Editing an antibody Fv against a KTSC domain-containing protein

The target is a KTSC domain-containing protein from Pseudomonadota. Its site is a mostly helical surface that mixes hydrophobic and charged side chains.

Target sequence: MDRQSVVSSNLAEVGYDPNLETLEVQFKSGGIYQYFNVPAFMYERLMSADSLGRFFNTEIKGHYPEAKV

Starting Fv: VH: EVQLVESGGGLVKPGGSLKLSCAASGFTVSSAFMSWVRQTPEKRLEWVAMIGPILGFTYYPDSVKGRFTISRDNAKNTLYLQMSSLRSEDTAMYYCARQNSLFYFDYWGQGTLVTVSS VL: DIQMTQSPASQSASLGESVTITCLASQTDEYYFAWYQQKPGKSPQLLIYAASNLMDGVPSRFSGSGSGTKFSFKISSLQAEDFVSYYCQQSVGYEITFGGGTKLEIK

The two are predicted to dock like this:
Amino acid sequence: MDRQSVVSSNLAEVGYDPNLETLEVQFKSGGIYQYFNVPAFMYERLMSADSLGRFFNTEIKGHYPEAKV
Amino acid sequence: EVQLVESGGGLVKPGGSLKLSCAASGFTVSSAFMSWVRQTPEKRLEWVAMIGPILGFTYYPDSVKGRFTISRDNAKNTLYLQMSSLRSEDTAMYYCARQNSLFYFDYWGQGTLVTVSS
Amino acid sequence: DIQMTQSPASQSASLGESVTITCLASQTDEYYFAWYQQKPGKSPQLLIYAASNLMDGVPSRFSGSGSGTKFSFKISSLQAEDFVSYYCQQSVGYEITFGGGTKLEIK
Repeated sequence: MDRQSVVSSNLAEVGYDPNLETLEVQFKSGGIYQYFNVPAFMYERLMSADSLGRFFNTEIKGHYPEAKV
Repeated sequence: EVQLVESGGGLVKPGGSLKLSCAASGFTVSSAFMSWVRQTPEKRLEWVAMIGPILGFTYYPDSVKGRFTISRDNAKNTLYLQMSSLRSEDTAMYYCARQNSLFYFDYWGQGTLVTVSS
Repeated sequence: DIQMTQSPASQSASLGESVTITCLASQTDEYYFAWYQQKPGKSPQLLIYAASNLMDGVPSRFSGSGSGTKFSFKISSLQAEDFVSYYCQQSVGYEITFGGGTKLEIK
């Protein structure tokens, strides 16, 4: 999945596919994970948040099915 | 300084259509969630449309879904609300509002009045 | 549809008193709660976000609290300029809902 670099202490890159409702995150620690059934408004909230890392940890991590890529 | 200025309100008969505009300054309209929120004569606040940043997906409550369309023109930095099949209960002051990623409305315009009456 | 019950609808009070406004939300476990002030002839202004955090420039006599389905907004030591209207807001998913409002009136 195409990803863009982000400014965050924890996240390196973020990508999203609105047709698959799938968020893909590359962490600065090196892991790449996909999060499924993520509605477009959640991606839009993440990318407009004051802290992407904090938003991700609070609103996305643990709230959606995930798989390591 | 963020400013939002609505226009296009007026008197319209039931079943009619009206397009509202919101000129934004001090920020890029496509960078934020933007909404239309109306205030009825009974002073109730009702959210009626939202457009997201980046992807520009649109969101509506069931009460206006299919009748109202939010859109934006990034070149003019302007938000729109196209209203059709208007009903008397759509009579309200319509505000353009900016919100953050947690959906709190941090900036509001002055409003434009829409009256739907025979 | 998300329902919000704000009470009271109106409240009379004297200068220097304290008042509490309550909102009951129809759903639990969402922490997207805010409080707005609206002066006559003006648009609403955000006072409190995330249930308890004051916006910059908001006097400390304003406070918010709550969790789950019950949220409270308190004004201590009422000033003349506080006798206006107040609204709560909840967001669940993409849906945004406001309380019915509370008008404070001076005795």

All structures and binding outcomes here are computed, not measured. Numbering is sequential along each chain, and each candidate is compared with the parent sequence, the best design so far.

1. Could heavy-chain Phe57Ile + light-chain Tyr32Asn weaken the interaction with the target? Result: Unlikely; predicted binding stays similar, and the parent sequence stands. Ile57 loses the ring's packing on target Pro18 and only grazes Ala40. Asn32 keeps a hydrogen bond to target Arg45 but loses the one to Glu59. New contacts from neighbouring residues may compensate.

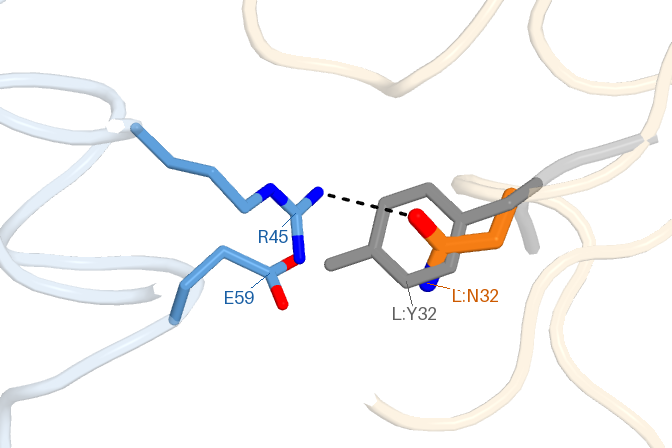
Light-chain Tyr32Asn beside target Arg45 and Glu59, with the old side chain gray, the new one orange and target residues blue. The close-ups each come from a single predicted structure, whose polar contacts are dashed; some don't hold up in repeat predictions, and the text doesn't count them.

2. By your best estimate, does heavy-chain Pro53Arg + Phe57Ala strengthen, weaken or preserve binding? Result: It greatly weakens predicted binding and is dropped. In the parent sequence, Pro53 rests on target Glu44 and Phe57 covers target Pro18 and Ala40. Alanine probably cannot supply that cover, but the candidate cannot be placed reliably, so the cause is uncertain.

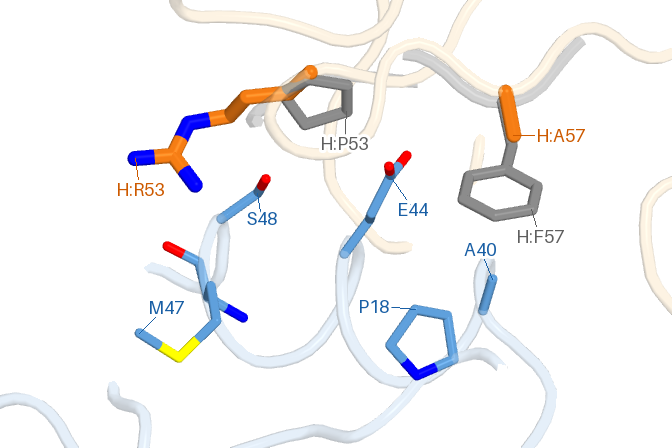
Heavy-chain Pro53Arg + Phe57Ala near target Pro18, Ala40 and Glu44.

3. Does heavy-chain Pro53Ala + Ser101Val lose or gain affinity relative to the parent sequence? Result: It loses predicted affinity and is set aside. Val101 keeps serine's contacts with target Arg45 and Ala49 and adds Phe55, while Ala53 only brushes target Glu44 and Ser48. Losing proline's packing or rigidity may outweigh the added contact, though neither edit is tested alone.

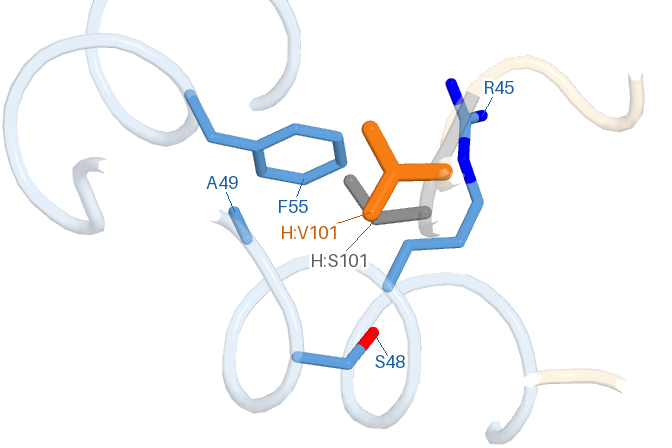
Heavy-chain Ser101Val near target Arg45, Ala49 and Phe55.

4. What happens to binding with heavy-chain Phe33Tyr + light-chain Tyr32Ala? Result: It is predicted to fall sharply, and the parent sequence stays. Alanine removes the ring and hydroxyl that engage target Arg45 and Glu59, while Tyr33 adds a hydroxyl to a ring lying against target Glu44 and Arg45. Either could hurt, and no dependable structure settles which.

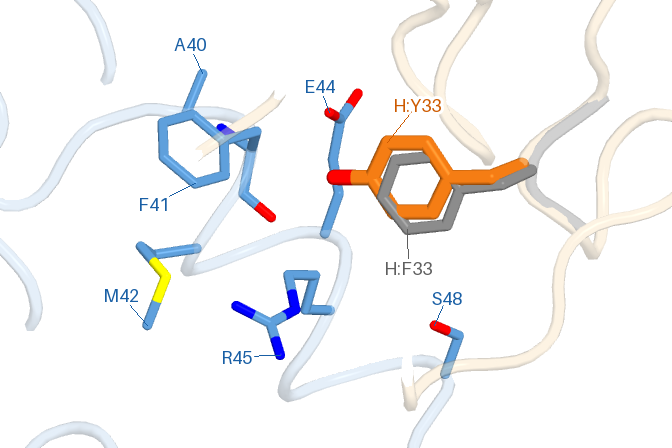
Heavy-chain Phe33Tyr laid onto the earlier design's pose, near target Phe41, Glu44 and Arg45.

5. Is heavy-chain Ser101Tyr + light-chain Phe33Leu tolerated without loss of affinity? Result: Yes, predicted affinity even improves, and both edits carry forward. Tyr101 retains the backbone hydrogen bond to target Arg45 and extends its packing to Ser48, Asp50 and Phe55. Light-chain position 33 makes no stable target contact before or after, so the broad tyrosine ring is the likelier contributor.

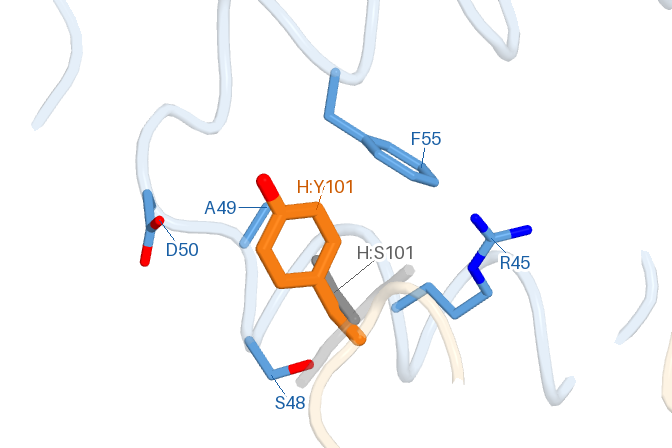
Heavy-chain Ser101Tyr near target Arg45, Ser48, Asp50 and Phe55.

6. Could heavy-chain Gly52Arg + light-chain Gly93Asp weaken the interaction? Result: Yes, the modelled interaction is far weaker, and neither edit is kept. Gly52 lies just within reach of target Glu44, and Gly93 of target Phe41. Charged side chains may be costly to bury there, but the candidate has no reliable placement to confirm this.

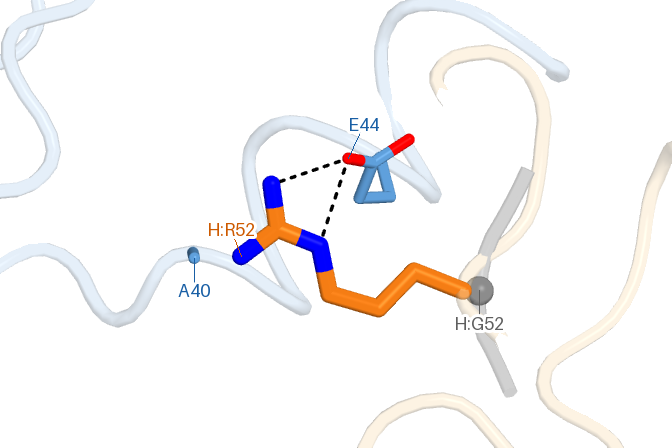
Heavy-chain Gly52Arg near target Ala40 and Glu44.

7. Would you estimate that heavy-chain Gly52Leu strengthens, weakens or preserves binding? Result: It strengthens predicted binding and joins the parent sequence. Where glycine only skims target Glu44, leucine nestles against Ala40, Phe41 and Glu44. Heavy-chain Ile54 gains a backbone hydrogen bond to target Glu44, while heavy-chain Gly56 and Tyr59 lose their hydrogen bonds to the target. Filling the gap with a nonpolar side chain appears worth that trade.

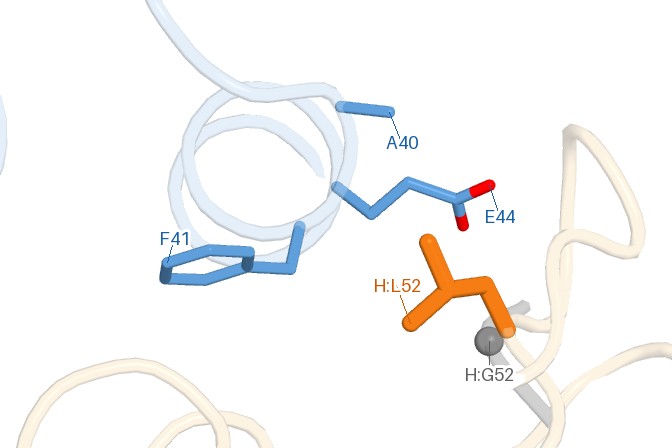
Heavy-chain Gly52Leu near target Ala40, Phe41 and Glu44.

8. Does heavy-chain Pro53Lys lose or gain affinity? Result: Neither gain nor loss is predicted, so the parent sequence stands. Lysine exchanges proline's packing on target Glu44 for a backbone hydrogen bond to it, and also hydrogen-bonds to target Ser48. Such polar contacts compete with water and may only replace what is lost.

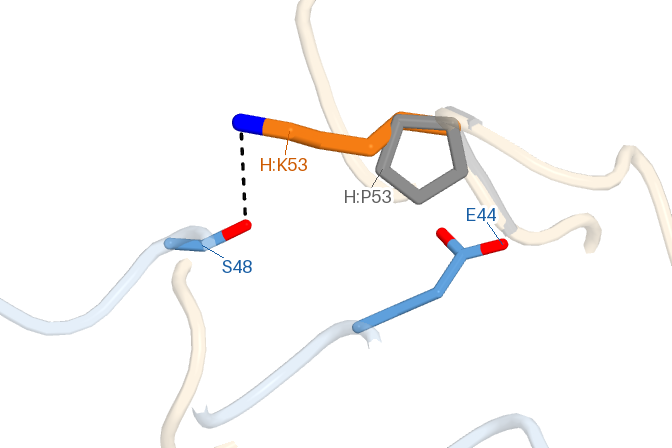
Heavy-chain Pro53Lys near target Glu44 and Ser48.

9. What happens to binding with light-chain Gly93Met + Tyr94Phe? Result: It is expected to go down, and the pair is dropped. Met93 presses on target Phe41, which glycine hardly reaches, and Phe94 keeps tyrosine's contact with that ring. Heavy-chain Tyr101 loses touch with target Asp50. Methionine's bulk or the missing hydroxyl could matter, but the contacts give no clear explanation.

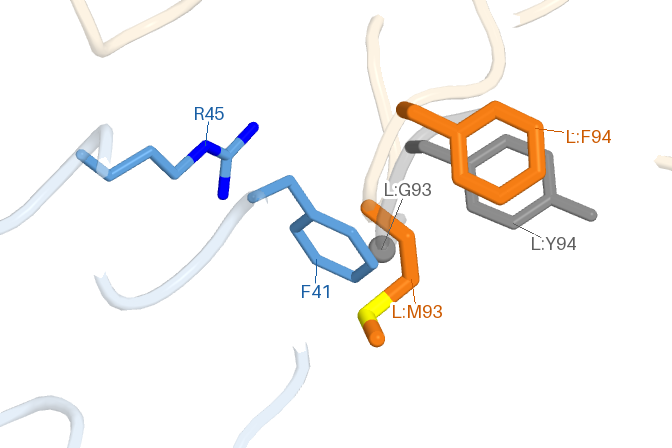
Light-chain Gly93Met + Tyr94Phe near target Phe41 and Arg45.

10. Is heavy-chain Tyr101Asn tolerated without loss of affinity? Result: No, predicted affinity is lost, and tyrosine stays. Asparagine adds a hydrogen bond to the backbone of target Arg45 but no longer reaches Asp50 or Phe55. This lone edit suggests that aromatic coverage is worth more here than an extra polar contact.

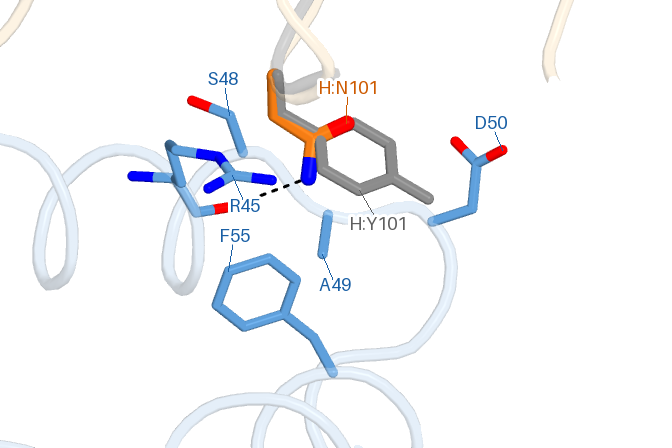
Heavy-chain Tyr101Asn near target Arg45, Asp50 and Phe55.

11. Could heavy-chain Ile54Leu weaken the interaction? Result: Unlikely; it is predicted to stay similar, and isoleucine remains. Both isomers lie against target Glu44 and Met47 and make the same backbone hydrogen bond to Glu44, so the branching seems to matter little.

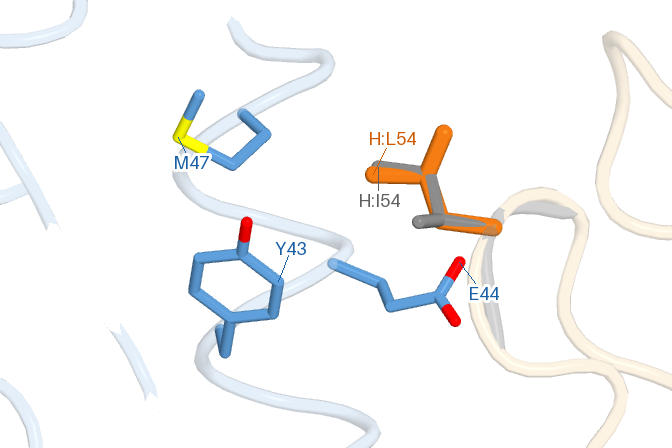
Heavy-chain Ile54Leu near target Tyr43, Glu44 and Met47.

12. By your best estimate, does heavy-chain Pro53Lys + light-chain Gly93Thr strengthen, weaken or preserve binding? Result: It strengthens predicted binding, and both edits carry forward. Thr93 turns a glancing contact with target Phe41 into packing, and Lys53 again trades packing for a backbone hydrogen bond to target Glu44. Heavy-chain Leu102 gains a backbone hydrogen bond to target Arg45, and light-chain Tyr31 reaches target Phe55. Since Pro53Lys alone is neutral, threonine probably supplies the gain, by itself or together with lysine.

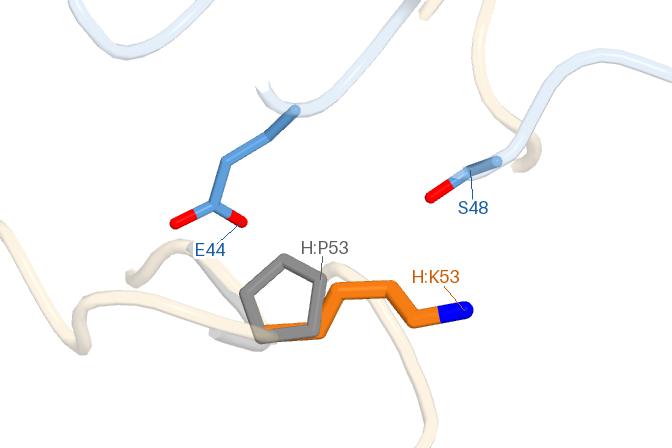
Heavy-chain Pro53Lys beside target Glu44 and Ser48.

13. Does heavy-chain Phe57Tyr + light-chain Thr93Leu lose or gain affinity? Result: It loses a great deal of predicted affinity and is discarded. Tyr57 keeps target Ala40 but gives up Pro18, while Leu93 still meets target Phe41. The newly gained contacts of heavy-chain Leu102 and light-chain Tyr31 disappear. Either larger side chain might shift the fit.

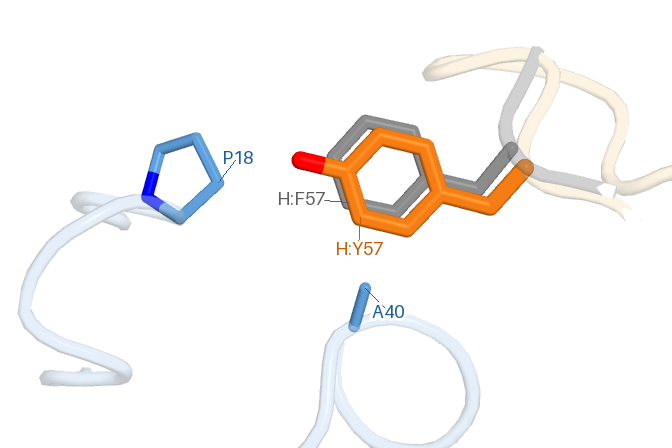
Heavy-chain Phe57Tyr near target Pro18 and Ala40.

14. What happens to binding with light-chain Thr93Ile? Result: It is predicted to drop steeply, so threonine stays. Isoleucine still rests on target Phe41, but heavy-chain Leu102 loses its bond to target Arg45, and light-chain Tyr31 leaves target Phe55 and Glu59. Threonine and isoleucine are both beta-branched, so threonine's smaller size or its hydroxyl probably lets the nearby loops settle.

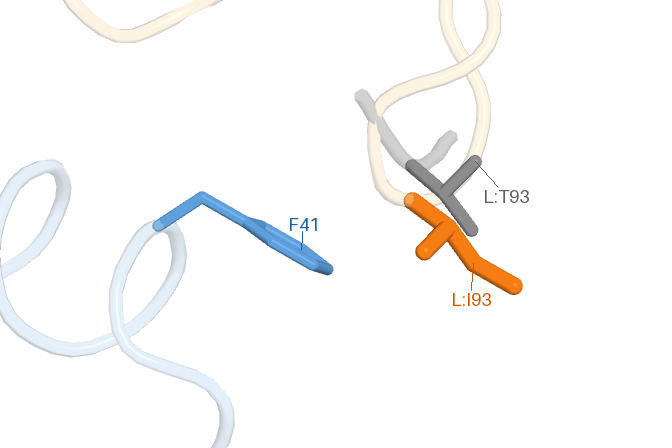
Light-chain Thr93Ile near target Phe41.

15. Is heavy-chain Leu52Pro + Tyr59Trp tolerated without loss of affinity? Result: No, computed affinity falls, and neither edit is kept. Pro52 retains target Glu44 but surrenders leucine's packing on Ala40 and Phe41. Trp59 keeps target Phe41 and adds Ala40, which may not make up the difference, though the two effects cannot be separated.

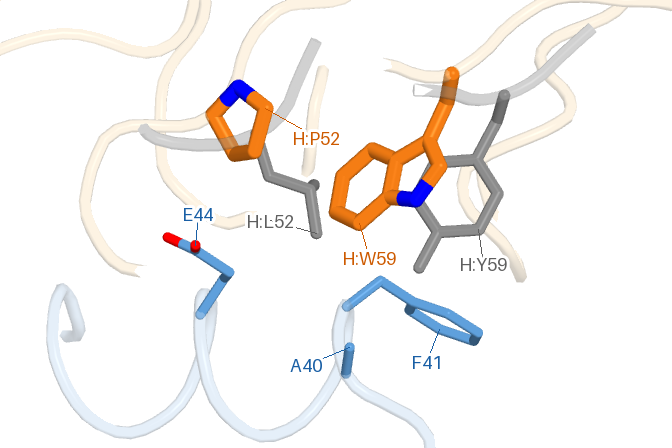
Heavy-chain Leu52Pro + Tyr59Trp near target Ala40, Phe41 and Glu44.

The best design is candidate 12, predicted to bind far better than the starting Fv. It carries heavy-chain Gly52Leu + Pro53Lys + Ser101Tyr and light-chain Phe33Leu + Gly93Thr.

Final Fv: VH: EVQLVESGGGLVKPGGSLKLSCAASGFTVSSAFMSWVRQTPEKRLEWVAMILKILGFTYYPDSVKGRFTISRDNAKNTLYLQMSSLRSEDTAMYYCARQNYLFYFDYWGQGTLVTVSS VL: DIQMTQSPASQSASLGESVTITCLASQTDEYYLAWYQQKPGKSPQLLIYAASNLMDGVPSRFSGSGSGTKFSFKISSLQAEDFVSYYCQQSVTYEITFGGGTKLEIK

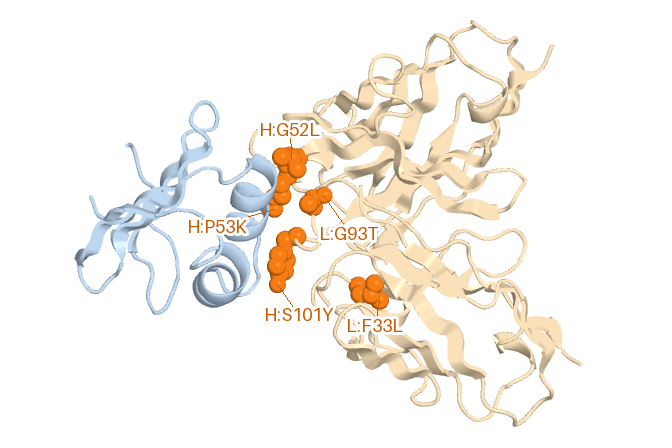
The final complex, with the target pale blue, the binder pale orange and side chains that differ from the start as orange spheres.

The predictions favor nonpolar packing around target Ala40 and Phe41, together with backbone hydrogen bonds to target Glu44 and Arg45. On the heavy chain, they favor leucine at 52, isoleucine or leucine at 54 against target Met47, and tyrosine at 101 reaching target Phe55, while 53 accepts proline or lysine. At light-chain 93 they favor small, polar threonine beside target Phe41, tested only alongside heavy-chain Lys53. Heavy-chain Phe33, Phe57 and Tyr59 and light-chain Tyr32 and Tyr94 supply aromatic contacts that seem worth keeping, although each is edited only in a pair.

The predictions argue against asparagine at heavy-chain 101 and bulky hydrophobic residues at light-chain 93, most clearly isoleucine. Less certainly, they also disfavor arginine or proline at heavy-chain 52 and aspartate at light-chain 93.